# Binding a helix face and a strand edge

The site on this target, bacterial 2-amino-4-hydroxy-6-hydroxymethyldihydropteridine pyrophosphokinase, poses a mixed chemical problem. Its helices present acidic, basic and nonpolar side chains close together, beside a strand rich in aromatic residues. A binder must cover this surface while compensating the polar groups it strips of water.

Target sequence: MARAFIGIGSNIEPAENVWAAIRSIALQTRLIGVSMVYCTDVLGRPEQPSYYNCVVEIETEAPPAEVKYGLLRAIENNLGRKRTEEKYAPRTIDLDLIVYGDLAMDAEGIRLPDSEILERPFLAIPLFELAPDLVLAGYGLRIDEVAARLSQDGMKPLKDYVKLLREEASHGFVFNFSGTCHSPSA

Starting 90-residue minibinder: GDEERKERIKEKVEEIKEEYEKYEFYGVELEIDENNNVVVYLDGEILFKKKLDDVEDVKLLLLIPEFGAALIVFKDKNGNKFLVFINEKK

All structures and binding outcomes here are computed predictions, not measurements. Each mutant is made from the running best, and its mutations carry forward only if predicted binding improves.

## The sixth strand and the neighboring sheet

F85E replaces a phenylalanine on the binder's sixth strand that lies against target R23 and F173. The mutant is predicted to bind more strongly than the starting design and becomes the running best. E85 forms a salt bridge with target R23, a hydrogen bond to W19 and a backbone hydrogen bond with G172. Pairing with the arginine's charge probably pays better than merely covering it.

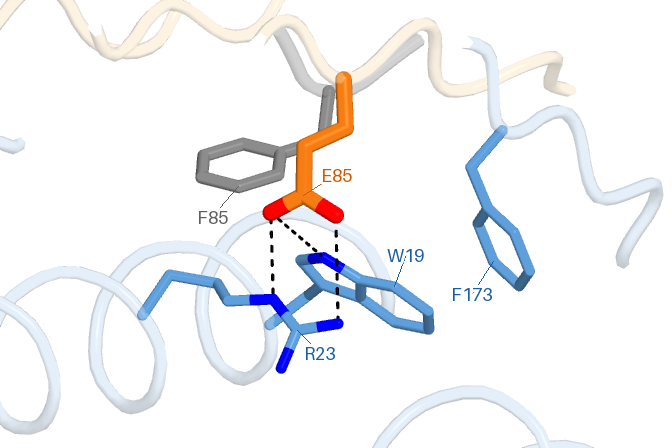
F85E beside target W19, R23 and F173, with the old side chain gray, the new one orange and target residues blue. Throughout, dashed lines are the polar contacts of just the one model drawn; the description keeps to bonds found in a majority of the models.

F48L and L61P alter strands three and four, where F48 touches target V174 and L61 touches target E16, A20 and L79. Against the running best, predicted binding is worse. Both replacements only graze the target. Lost packing is a likely cause, and proline may also distort the strand.

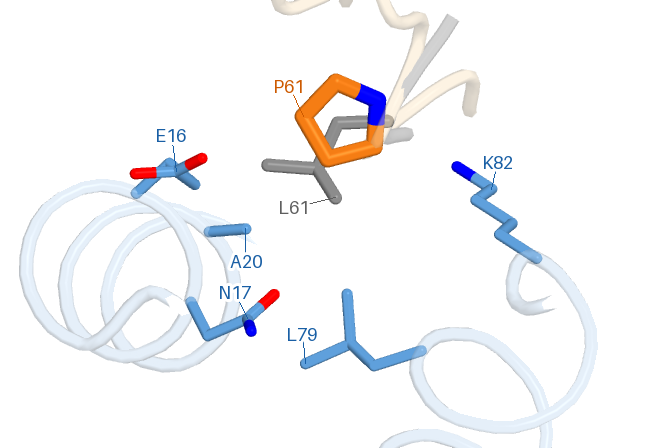
L61P beside target E16, N17, A20, L79 and K82.

L61S changes the same leucine, while K81E replaces a sixth-strand lysine that forms salt bridges with target E13 and E16. Following these mutations, the binder is expected to bind more weakly. S61 hydrogen-bonds to target E16 but gives up the leucine's packing, and E81 brings negative charge near both glutamates. Either effect could contribute.

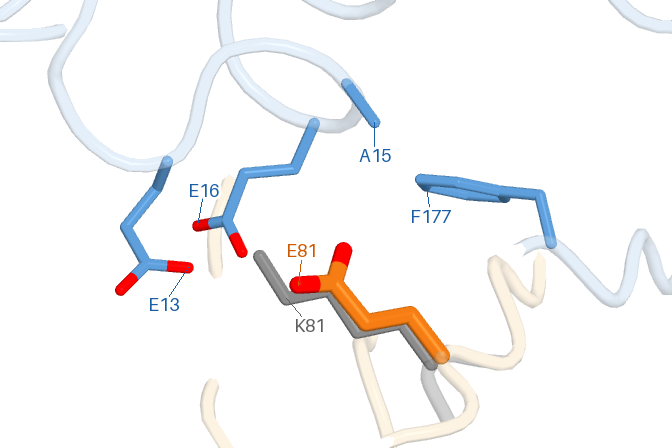
K81E beside target E13, A15, E16 and F177.

V84I enlarges a sixth-strand valine that only brushes target F173 and V174. In the prediction it is probably indistinguishable from the running best, so valine stays. I84 does rest against target V174, but the extra contact brings no evident benefit.

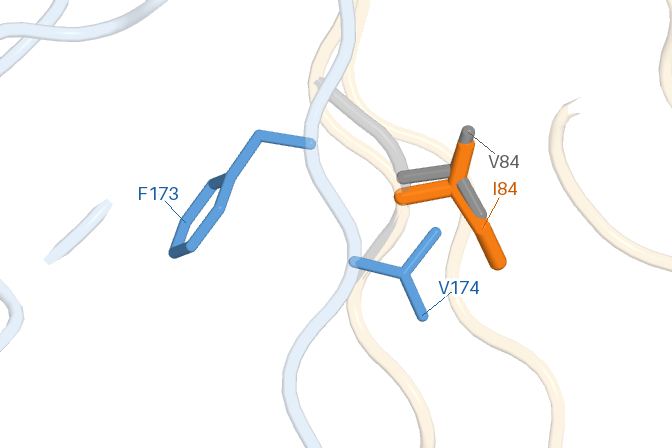
V84I beside target F173 and V174.

## Facing the target's helices

F67R replaces a loop residue lying on target L27, and K81N replaces the lysine paired with target E13 and E16. The computed result is a loss in affinity. R67 still touches target L27 and hydrogen-bonds to its backbone, while N81 does likewise with target F177. These polar contacts may not repay the cost of shedding water.

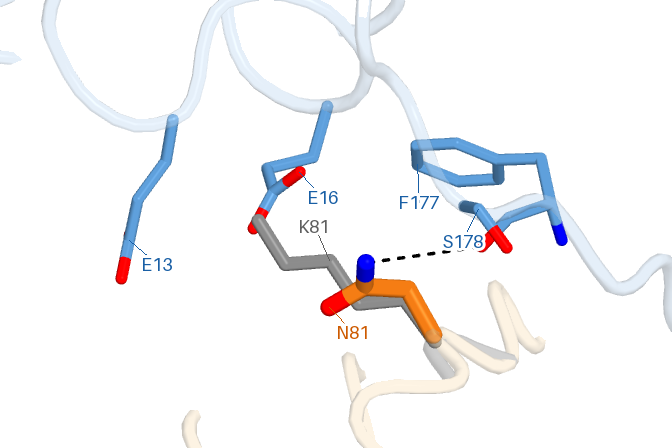
K81N beside target E13, E16, F177 and S178.

L62W enlarges a fourth-strand leucine that sits on target A20. This mutant is modelled as binding less strongly than the running best. The tryptophan spreads across target A20, R23, S24, L27 and L79, while binder L61 loses contact with A20. The ring may crowd its neighbor: touching more residues need not mean fitting better.

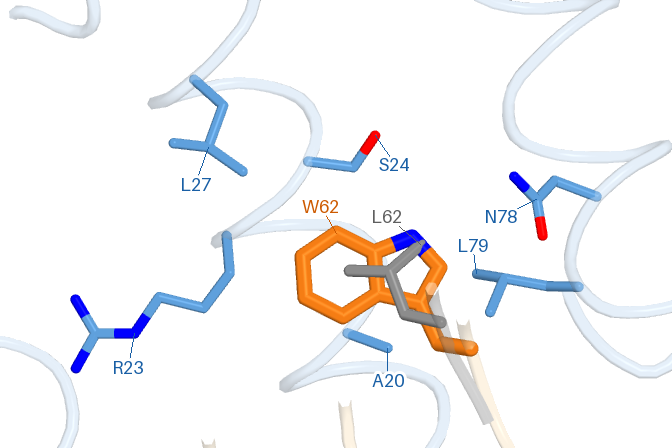
L62W beside target A20, R23, S24, L27, N78 and L79.

L61E and K81N replace the leucine over target E16, A20 and L79 and the lysine bridging target E13 and E16. Predicted binding is judged far worse. E61 touches target E16 and approaches the like charge of E13, while N81 meets target F177. Adding an acid and removing a base beside this acidic patch plausibly compounds the loss of leucine packing.

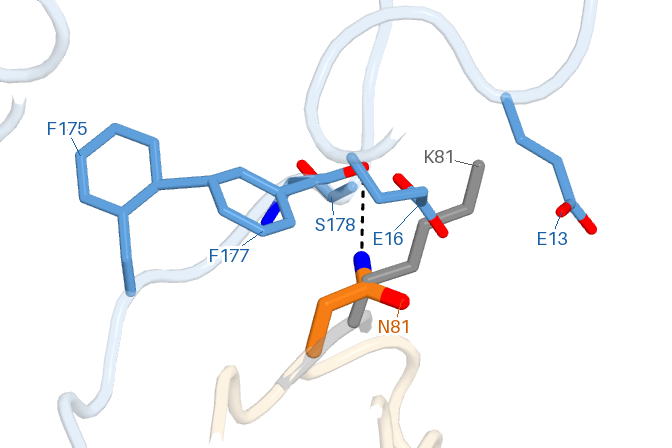
K81N beside target E13, E16, F175, F177 and S178.

I64L changes a fourth-strand contact with target S24, and K81M replaces the same salt-bridging lysine. With both in place, the binder is predicted to bind more strongly, and the pair carries forward. L64 stays on target S24, M81 lies against target E16 and F177, and binder K75 now pairs with target E13 and E16. Methionine may supply nonpolar packing while another lysine handles the charges, although neither mutation is tested alone.

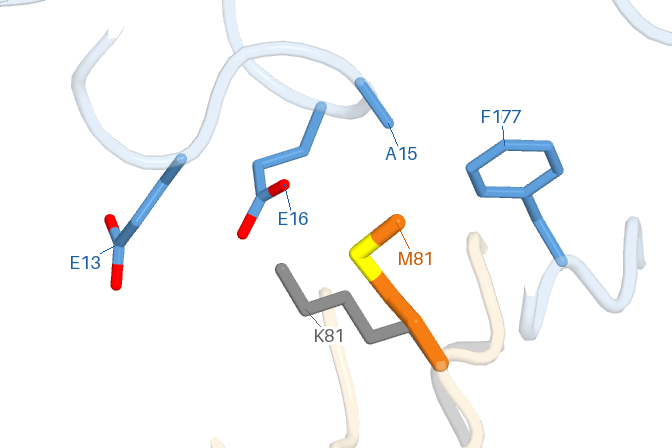
K81M beside target E13, A15, E16 and F177.

## Along the target's strand

E85G removes the side chain that pairs with target R23 and touches F173. The model flags it as probably looser than the running best. G85 retains only the backbone hydrogen bond with target F173. This suggests that the glutamate itself contributes, though glycine's flexibility may also weaken the strand.

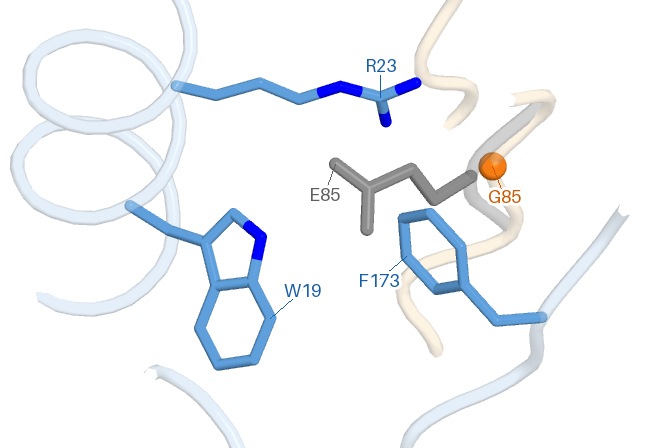
E85G beside target W19, R23 and F173.

L47H replaces a third-strand leucine on target G172 and V174, while K59E reverses a fourth-strand charge paired with target E13. The result is a large predicted loss in affinity. The mutant cannot be placed reliably on the target, so its contacts are unknown. Disrupted packing and charge repulsion are both plausible.

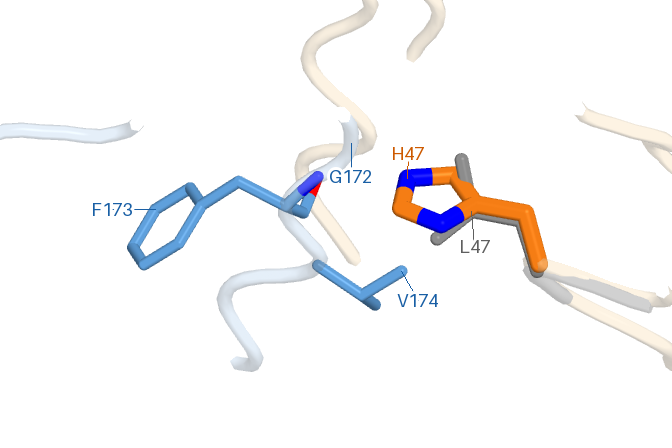
L47H laid onto the earlier design's pose, beside target G172, F173 and V174.

K22E changes a first-helix residue with no persistent target contact, and N80D changes a sixth-strand residue that skims target N176, F177 and S178. The mutant is computed to bind more strongly and becomes the running best. D80 settles against target S178, while E22 still has no stable partner. These contacts do little to explain the gain or to assign it to either mutation.

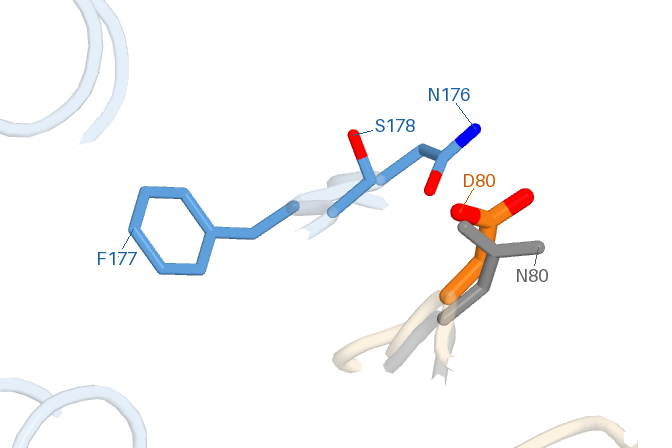
N80D beside target N176, F177 and S178.

## The binder's first helix and the middle of its sixth strand

E19P replaces a first-helix glutamate that forms a salt bridge with target R83. Against the running best, modelled binding is far worse. P19 makes no lasting contact, and the links from binder D43 to target H171 and binder K59 to target E16 also disappear. Proline lacks a backbone amide hydrogen, so it may disturb the helix as well as removing the charge.

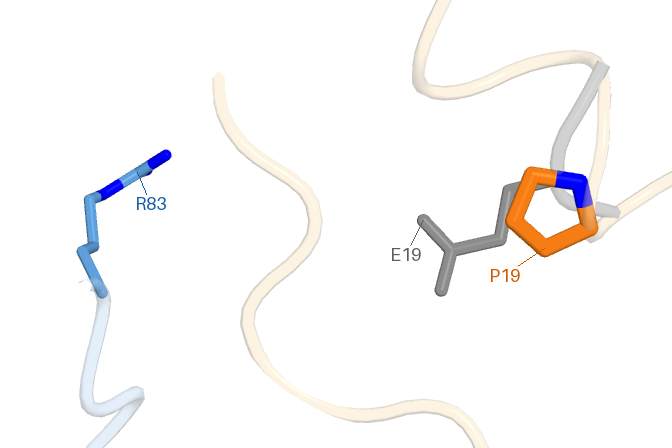
E19P beside target R83.

L83Y replaces a sixth-strand leucine that rests on target W19 and pairs its backbone with F175. Following this mutation, predicted binding is much weaker. Y83 keeps the pairing and touches target A15, E16, W19 and F175, but binder K75 loses its salt bridges and binder M81 leaves target E16. The larger ring seems to fit at its neighbors' expense.

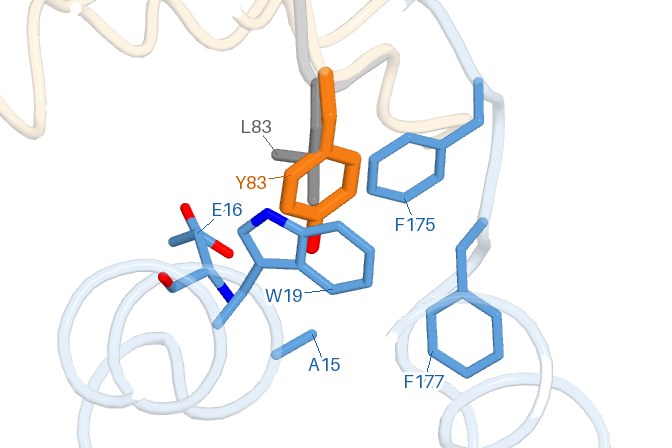
L83Y beside target A15, E16, W19, F175 and F177.

E19Y puts an aromatic ring in place of the glutamate paired with target R83. It is flagged in the prediction as probably looser than the running best. Y19 finds no regular partner. Since tyrosine and proline both forfeit the salt bridge, that charge pair probably matters.

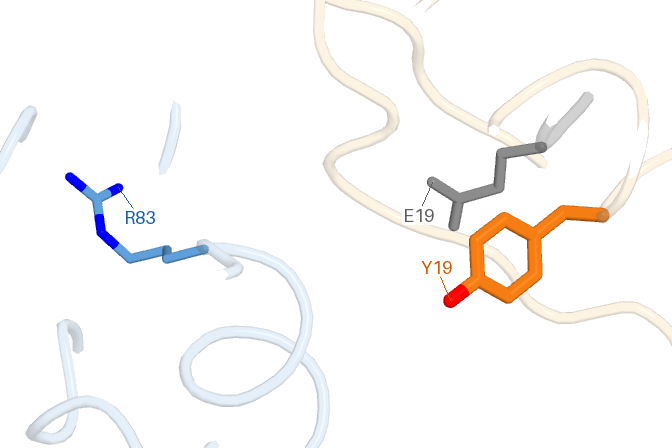
E19Y beside target R83.

F82S replaces a sixth-strand ring lying over target V174 and N176. Computed affinity falls steeply. S82 hydrogen-bonds to target N176, but the ring's packing is gone and binder L61 loses target L79. A small polar group apparently cannot substitute for that nonpolar cover.

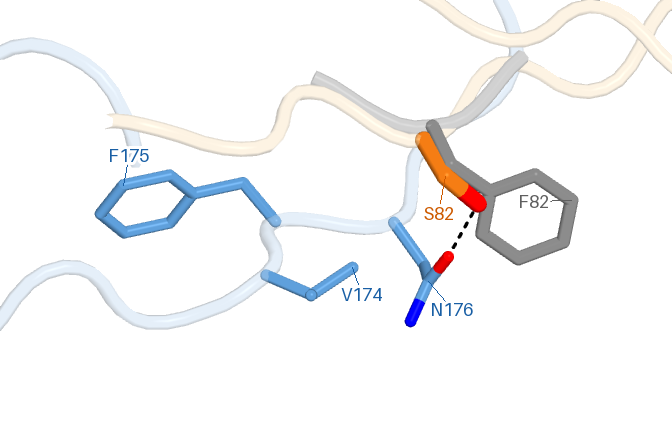
F82S beside target V174, F175 and N176.

L83K introduces a charge where leucine meets target W19. The mutant is predicted to bind far less strongly than the running best. No dependable bound arrangement emerges, but burying a charge against tryptophan would likely be costly. Together with L83Y, this suggests a position sensitive to both size and polarity.

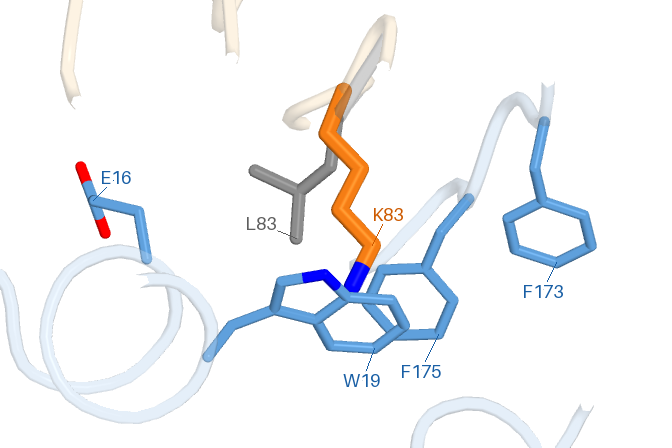
L83K laid onto the earlier design's pose, beside target E16, W19, F173 and F175.

## The loop region and the flanks of the sixth strand

F67R replaces the loop ring on target L27 and Q28, and M81N replaces the methionine on target E16 and F177. Binding is judged far worse in the model. R67 hydrogen-bonds to the backbone of target L27 and N81 keeps target F177, but position 81 no longer covers target E16, and binder K75 loses its salt bridge there. Reduced nonpolar cover may be responsible, though the mutations' effects cannot be separated.

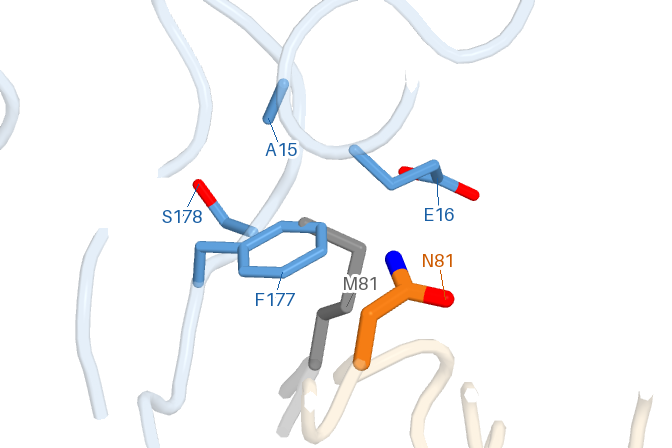
M81N beside target A15, E16, F177 and S178.

L64I and E85F restore the starting residues where leucine touches target S24 and glutamate pairs with target R23. After these reversions, the binder is expected to bind much more weakly. I64 still meets target S24, and F85 lies against target R23 and F173 without a salt bridge. The single mutants at position 85 point to that missing charge pair as the likelier cause.

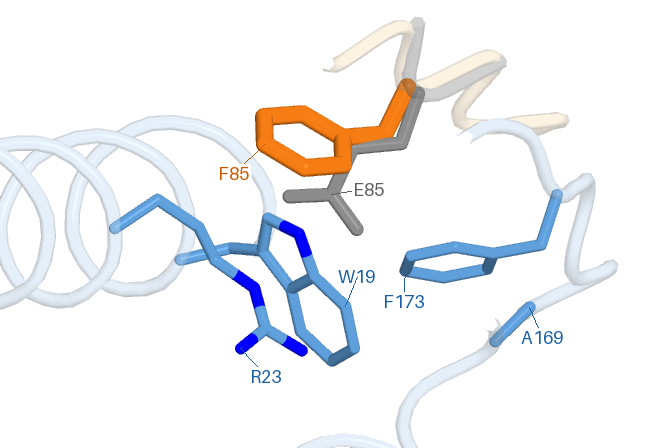
E85F beside target W19, R23, A169 and F173.

## The whole interface

The best design carries K22E, I64L, N80D, K81M and F85E. It is predicted to bind far better than the start, with a confidently modelled interface.

Final sequence: GDEERKERIKEKVEEIKEEYEEYEFYGVELEIDENNNVVVYLDGEILFKKKLDDVEDVKLLLLLPEFGAALIVFKDKNGDMFLVEINEKK

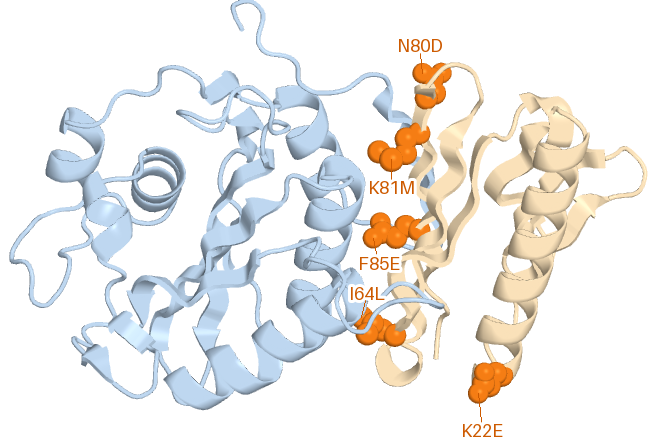
The final complex, with the target pale blue, the binder pale orange and side chains that differ from the start as orange spheres.

The predictions favor a binder whose sixth strand pairs backbone to backbone with target H171, F173, F175 and F177. On that strand they favor glutamate at 85 for target R23, leucine at 83 for target W19, and phenylalanine at 82 over target V174 and N176. Position 84 accepts valine or isoleucine. Binder M81 with L64, and D80 with E22, are supported only as pairs.

Around this core, the favored design matches charges, with binder E19 facing target R83 and binder K59 and K75 facing target E13 and E16. It also keeps nonpolar side chains at binder positions 47, 48, 61 and 67, though that evidence comes from double mutants. The predictions argue against acids near the target's glutamates, bulky rings at binder positions 62 and 83, a charge at 83, and proline within the contacting helix or sheet.